User: An arginine near the end of a helix stands out at this site on ribonuclease VapC, from Pseudomonadota. How does a 66-residue minibinder meet it?

Target: MPPDVLVDTGPLVALFNRDDPHHTRVSAWLAAQPGPLHTVEPVLAECAFFLPARLRGNLADLAARGVLQVHAPDRAGHARLAQLFHKYRDQDPDWADLALVWLAEQTGIRRIATLDVTDFSVYRIHGRSRFQLELLR

Starting binder: VDLNRNPEGLNPEEREELIEEYQEVAKEKSEELQPVYEELASQMRKAKDDSSFVKYAMIMMILLNL

Predicted starting complex, target first:
């Protein structure tokens, strides 16, 4: 059963940047993933910041062709984000981080590809469940 | 992105032609990534639906810098 996975900024940057120290490991991991890849618009924006214009086009193509399933909160989703920012204020979380927590809550997907082990070890889905961190090691 | 390499909607012969072309390009690329190219080609051949094929093909195009 190929499980769905959430994708954070770090792995996307590593995929596009040959000189990233994680490039080979992330590329190999993605090649082995049979399931759908999910993310949120703030992750794309963060990734694009690090890419030249040509590669931003390639990133947009991943979304356009459904390789990345890109989600956005509705009004209730933004109310949930407000609660999450209040709860985790001491962690100084990025918008993209808590948008991924919201997405995990909406989809039930707990697997996440992230290079930010410290922060995602702290966050909880529905206040209870841990993220299953991929790309460890 | 090479627009002549659209991976969507390909029949089996077209899929195999694309895979073989990617593998030919891969021969000139990093030795470190050769196992990754081989895994992607294998996944593209195994893909049972268009969306899976497109996913692996797009990842391979990015890694091959096409």
């Amino acid at each position: 059963m190929p499980p769905d996975v959430l994708v954070d900024t770090g792995p996307l940057v590593a995929l596009f940047n040959r000189d990233d120290p994680h490039h080979t490991r992330v590329s190999a991991w993605l090649a082995a993933q049979p399931g759908p890849l999910h993310t949120v618009e703030p992750v794309l924006a963060e990734c694009a910041f690090f890419l030249p214009a040509r590669l931003r086009g390639n990133l947009a193509d991943l979304a356009a062709r459904g390789v990345l399933q890109v989600h956005a909160p509705d009004r209730a989703g933004h109310a949930r984000l407000a609660q999450l920012f209040h709860k985790y204020r001491d962690q100084d979380p990025d918008w993209a981080d808590l948008a991924l927590v919201w997405l995990a809550e909406q989809t039930g997907i707990r697997r996440i590809a992230t290079l930010d082990v410290t922060d995602f070890s702290v966050y909880r889905i529905h206040g209870r469940s841990r993220f299953q961190l991929e790309l460890l090691r | 992105v090479d627009l002549n390499r659209n991976p969507e909607g390909l029949n089996p012969e077209e899929r195999e032609e694309l895979i073989e072309e990617y593998q030919e390009v891969a021969k000139e690329k990093s030795e470190e990534l050769q196992p990754v190219y081989e895994e992607l080609a294998s996944q593209m051949r195994k893909a049972k639906d268009d969306s899976s094929f497109v996913k692996y093909a797009m990842i391979m195009m990015i890694l091959l810098n096409l």

Advisor: That arginine, the target's R65, meets the binder's N6, E8, V54 and M58. Binder helix 3 also covers target L15, F16 and L62, while helix 2 runs along target T24, S27, A28 and A31. All structures and binding outcomes here are predictions from modeled complexes, not measurements.

User: Taking the best design so far as the parent each time, would L63F disrupt binding?

Advisor: Yes, predicted binding is badly disrupted. Binder L63, in helix 3, rests against target L15 and S27. With phenylalanine there is no reliable pose to inspect, though the ring may be too bulky.

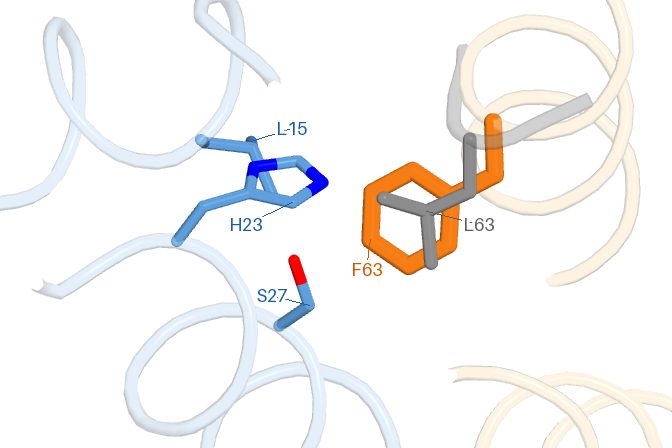
L63F near target L15, H23 and S27, with the old side chain gray, the new one orange and target residues blue. Only one of the repeated predictions is pictured each time, with dashes for its possible hydrogen bonds; the text counts only contacts that most of the models share.

User: Up, down or flat: how does Y56G with L63Y affect binding?

Advisor: Far down, by prediction. The parent's Y56, also in helix 3, hydrogen-bonds to the backbone of target Q33. Glycine removes that side chain and may loosen the helix, while position 63 again gains a ring. The pose is too uncertain to separate their effects.

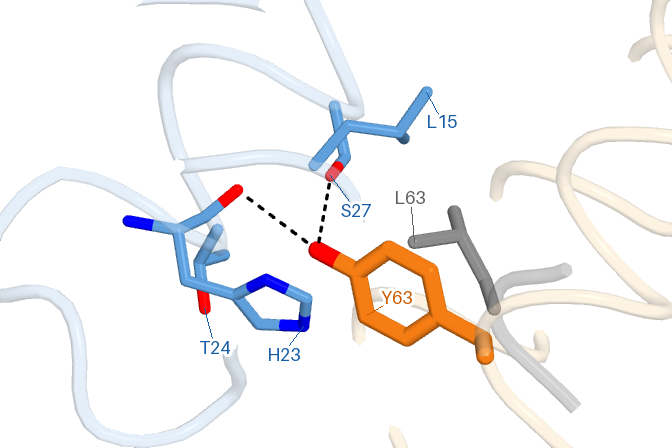
L63Y near target L15, H23, T24 and S27.

User: What happens to affinity with L33Q and I62Y?

Advisor: Predicted affinity falls. In helix 2, binder Q33 swaps leucine's packing on target T24 for hydrogen bonds to H23, T24 and S27. Binder Y62 reaches target N58 and hydrogen-bonds to D61, but leaves L15. Polar bonds may poorly repay lost hydrophobic packing, though either mutation could be responsible.

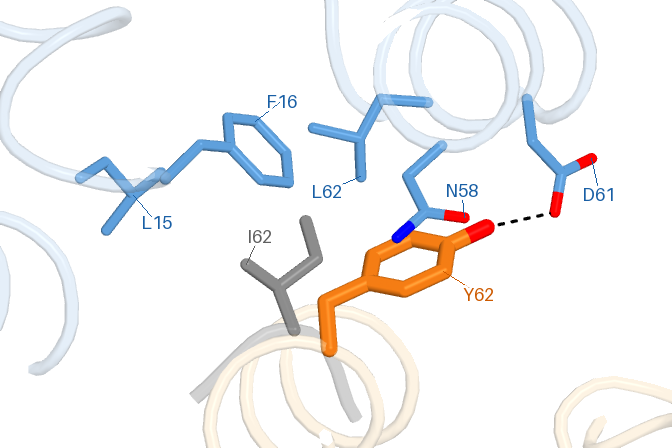
I62Y among target L15, F16, N58, D61 and L62.

User: Does V36I hold the target more firmly than the parent does?

Advisor: No, about as firmly in the model. Binder V36, in helix 2, touches target S27 and A28, and isoleucine adds T24. The extra carbon seems to fit without helping, so the parent stays.

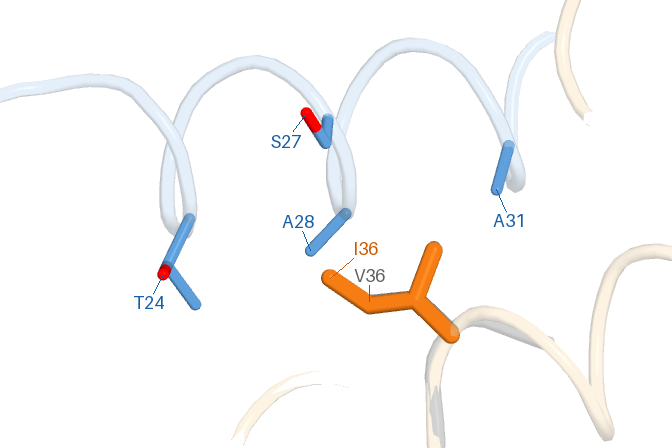
V36I beside target T24, S27, A28 and A31.

User: Is L3F predicted to be the better binder?

Advisor: Yes, far better. Binder L3, in the N-terminal loop, has no lasting target contact, whereas F3 lies against target N58. At the other end, binder L66 gains target F16, L55 and a backbone hydrogen bond to R18, although binder N65 loses its bond to R54. The broad ring may anchor a loose loop. This becomes the parent.

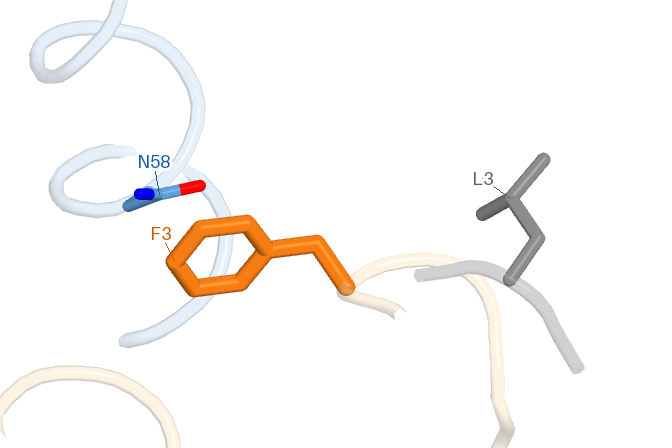
L3F beside target N58, with the old binder overlaid on the new pose.

User: Would E8Y count as an affinity-maturing mutation?

Advisor: No, it sharply erodes predicted affinity. Binder E8, in the same loop, forms a salt bridge with target R65, which tyrosine only grazes. F3 also leaves target N58, suggesting that the negative charge helps position the loop.

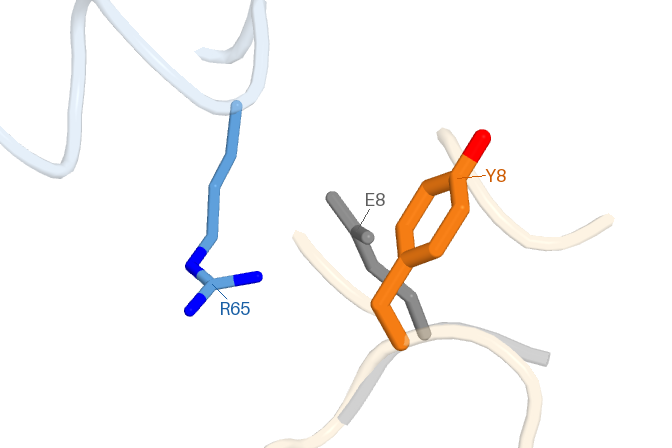
E8Y beside target R65.

User: Would F3S disrupt binding?

Advisor: Yes, modeled binding weakens. Serine makes no sustained contact where the ring meets target N58, and binder L66 loses F16, R18 and L55. A small polar side chain apparently cannot supply the same packing surface.

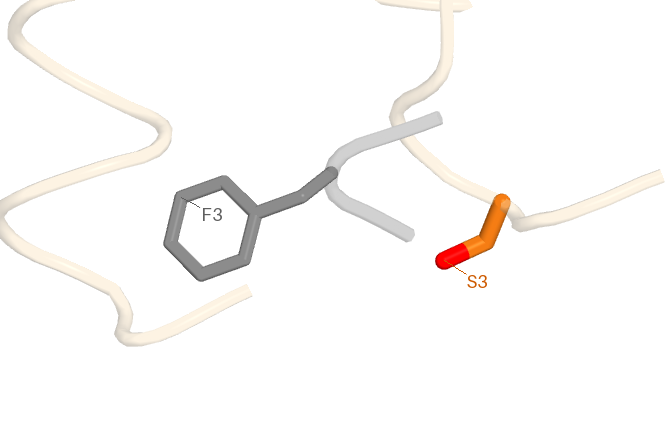
F3S, with the old binder overlaid on the new pose and no target residue near enough to draw.

User: Up, down or flat for L33Q alone?

Advisor: Steeply down, in the prediction. In this parent, binder L33 lies against target H23 and T24. Glutamine offers only a hydrogen bond to H23, and F3 slips off N58. Isolated this way, the mutation suggests that nonpolar packing suits the spot despite its polar neighbors.

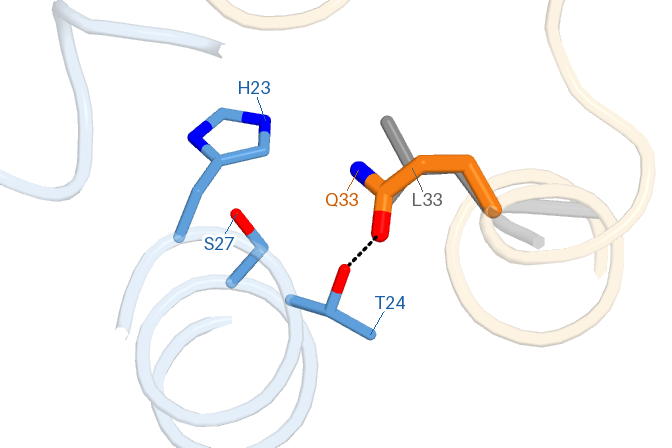
L33Q near target H23, T24 and S27.

User: What do V54T and L66V do to affinity?

Advisor: Predicted affinity rises. In helix 3, binder T54 only brushes target R65 and V67, where valine leans on R65. Terminal V66 keeps target F16 but releases L55 and R18. Binder F3 now reaches L55, and backbone hydrogen bonds link F3 to N58 and binder N4 to R65, while N6 loses its bond to R65. The pair may make room for the loop, but neither earns credit alone. Both carry forward.

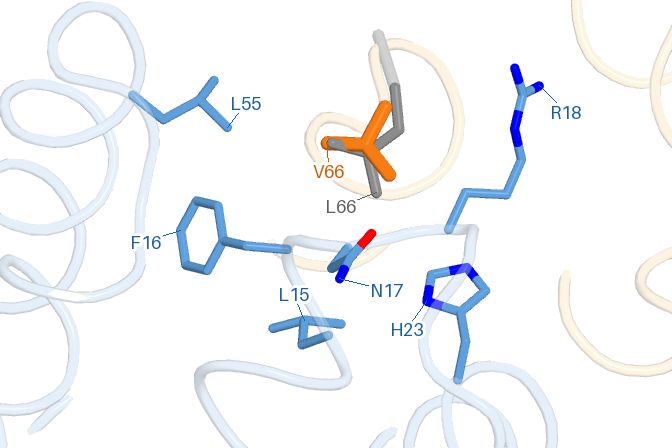
L66V near target L15, F16, N17, R18, H23 and L55.

User: Is the target bound more firmly with V36T and I62V?

Advisor: No, the model has it bound much less firmly. Binder T36 retains target S27 and A28, but the shorter V62 loses target L62 while keeping L15 and F16. The loop's recently gained contacts disappear too. An underfilled hydrophobic patch is plausible, though threonine's polarity could also contribute.

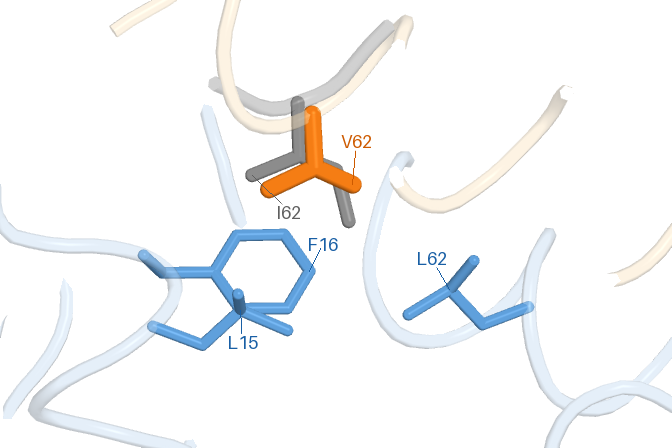
I62V against target L15, F16 and L62.

User: Is E28T the better binder?

Advisor: No, it is predicted to be comparable. Binder position 28, in helix 1, makes no persistent target contact with either side chain, which probably explains the indifference. The parent stays.

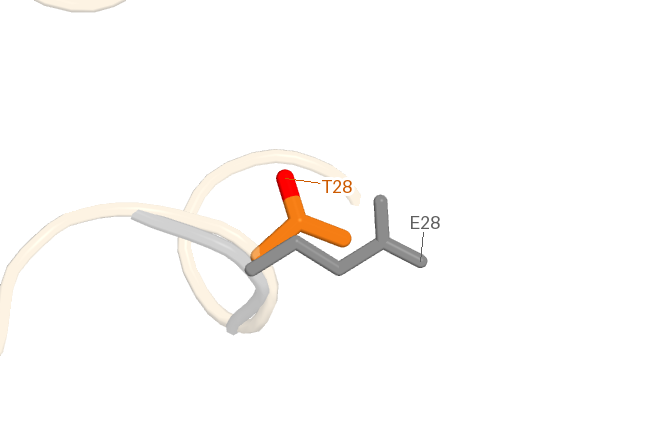
E28T, with no target residue near enough to draw.

User: Would N4S mature affinity?

Advisor: No, computed affinity declines. Binder N4 hydrogen-bonds through its backbone to target R65. Serine loses this, and F3 loses target L55 and its bond to N58. Since the lost bonds use the backbone, asparagine may act by shaping the loop.

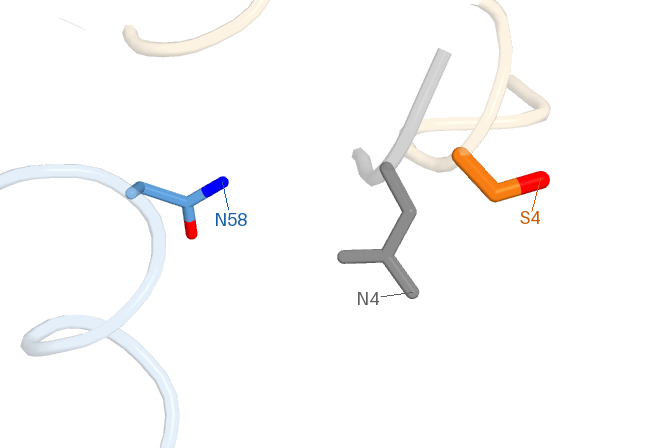
N4S near target N58.

User: Would E32D disrupt binding?

Advisor: No, predicted binding looks essentially undisturbed. In helix 2, the shorter aspartate keeps glutamate's hydrogen bond to target T24, loses the packing there and gains a salt bridge with R18. Binder S30 and L33 also reach R18. Why these additions bring no gain is unclear, and the parent stays.

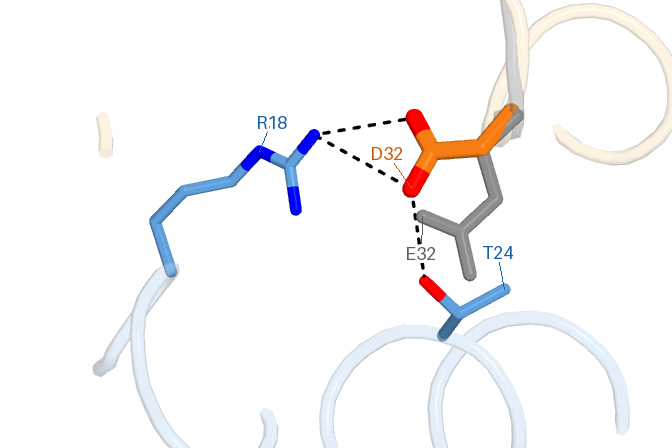
E32D with target R18 and T24.

User: Up, down or flat for N6Y with V66Q?

Advisor: Down by a wide margin, as modeled. Binder Y6 adds target D61 to asparagine's contact with R65. Binder Q66 trades packing on target F16 for hydrogen bonds to the F16 and R18 backbones and contact with H23. E8 regains its salt bridge, but F3 and N4 lose their backbone bonds and F3 leaves L55. Either mutation might unsettle the loop.

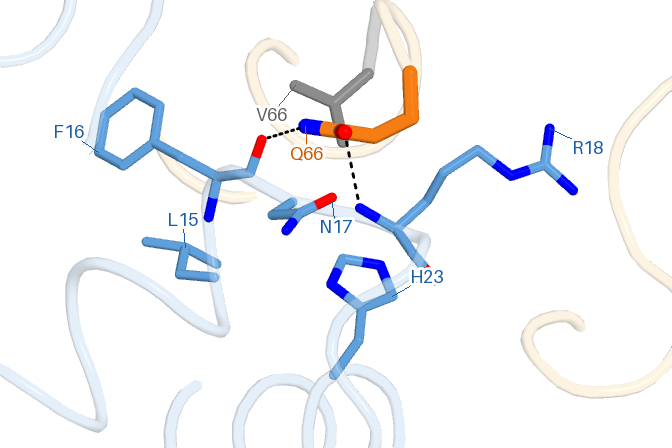
V66Q near target L15, F16, N17, R18 and H23.

User: What happens to affinity with M58A?

Advisor: Predicted affinity drops steeply. Binder M58, in helix 3, spans target D61, L62, R65 and V67, while alanine scarcely reaches L62 and V67. F3 also loses its hold. Methionine's long, flexible side chain probably fills a space that alanine leaves empty.

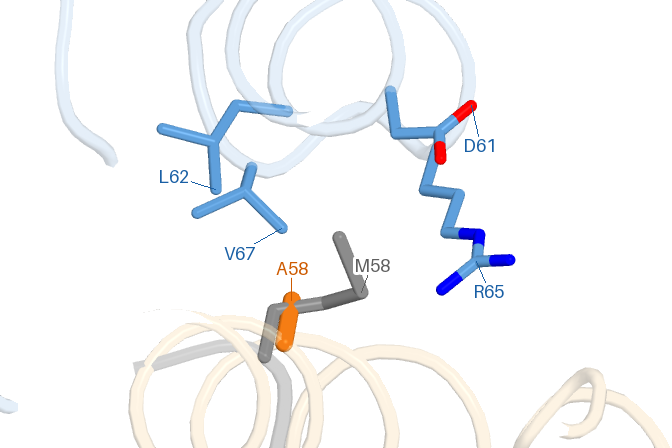
M58A among target D61, L62, R65 and V67.

User: Does Q43N leave the target more firmly bound?

Advisor: Yes, more firmly by prediction. Binder Q43, in helix 2, just skims target A31, whereas asparagine hydrogen-bonds to its backbone. Binder E39 gains packing on target A32, and Y56 on target Q33. The shorter amide may let the surfaces settle closer. This becomes the parent.

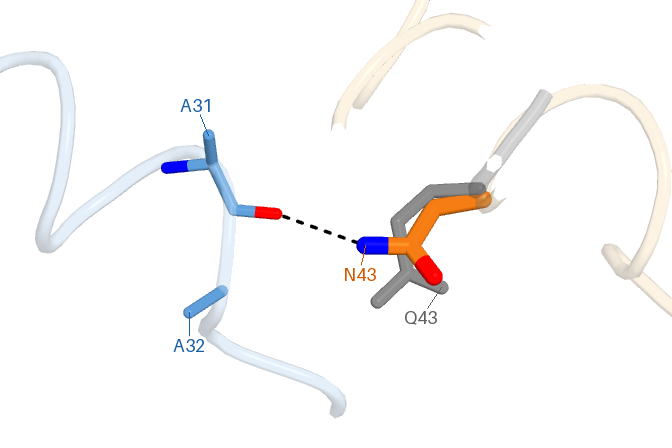
Q43N beside target A31 and A32.

User: Is S30Q the better binder?

Advisor: No, it is predicted to be worse. Binder S30, in the loop before helix 2, has no regular target contact, and glutamine only grazes target R18. Binder P7 gains R65, but F3 loses its backbone bond to N58. The local contacts do not explain that distant shift, and the parent stays.

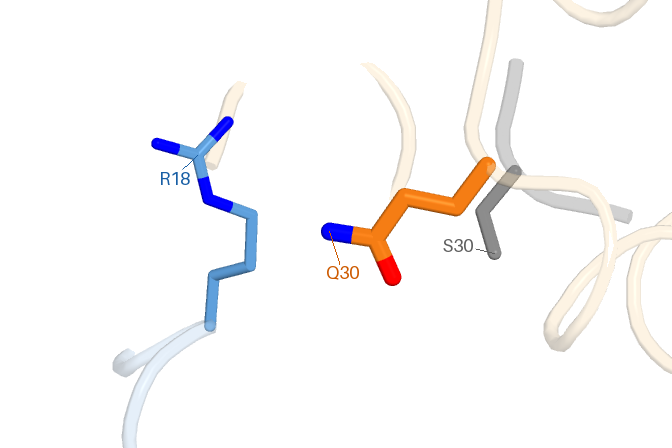
S30Q near target R18.

User: Which design is best overall, and what does this target want?

Advisor: The design carrying L3F, V54T, L66V and Q43N, which has a confidently modeled interface and is predicted to bind far better than the start.

Final binder: VDFNRNPEGLNPEEREELIEEYQEVAKEKSEELQPVYEELASNMRKAKDDSSFTKYAMIMMILLNV

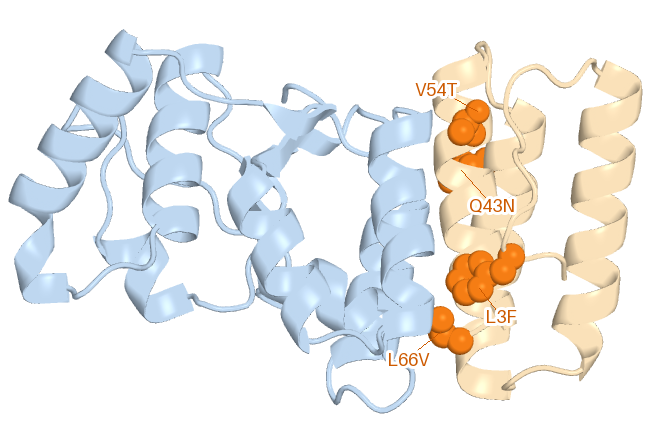
The final complex, with the target pale blue, the binder pale orange and side chains that differ from the start as orange spheres.

The predictions favor an aliphatic face on binder helix 3: long M58 against target L62 and R65, I62 over L15 and F16, and L63 against L15 and S27. Binder K55 and Y56 add hydrogen bonds to the target backbone around Q33. In the N-terminal loop, they favor an aromatic at 3 against target L55 and N58, asparagine at 4 and glutamate at 8 beside R65, with T54 and V66 supported only as a pair.

Along helix 2, they favor leucine at 33, valine or isoleucine at 36, either acid at 32 and a short amide at 43. They argue against rings at 63, shrinking 58, glutamine at 30 or 33, and mutations that pull F3 from the target, even when new hydrogen bonds appear elsewhere.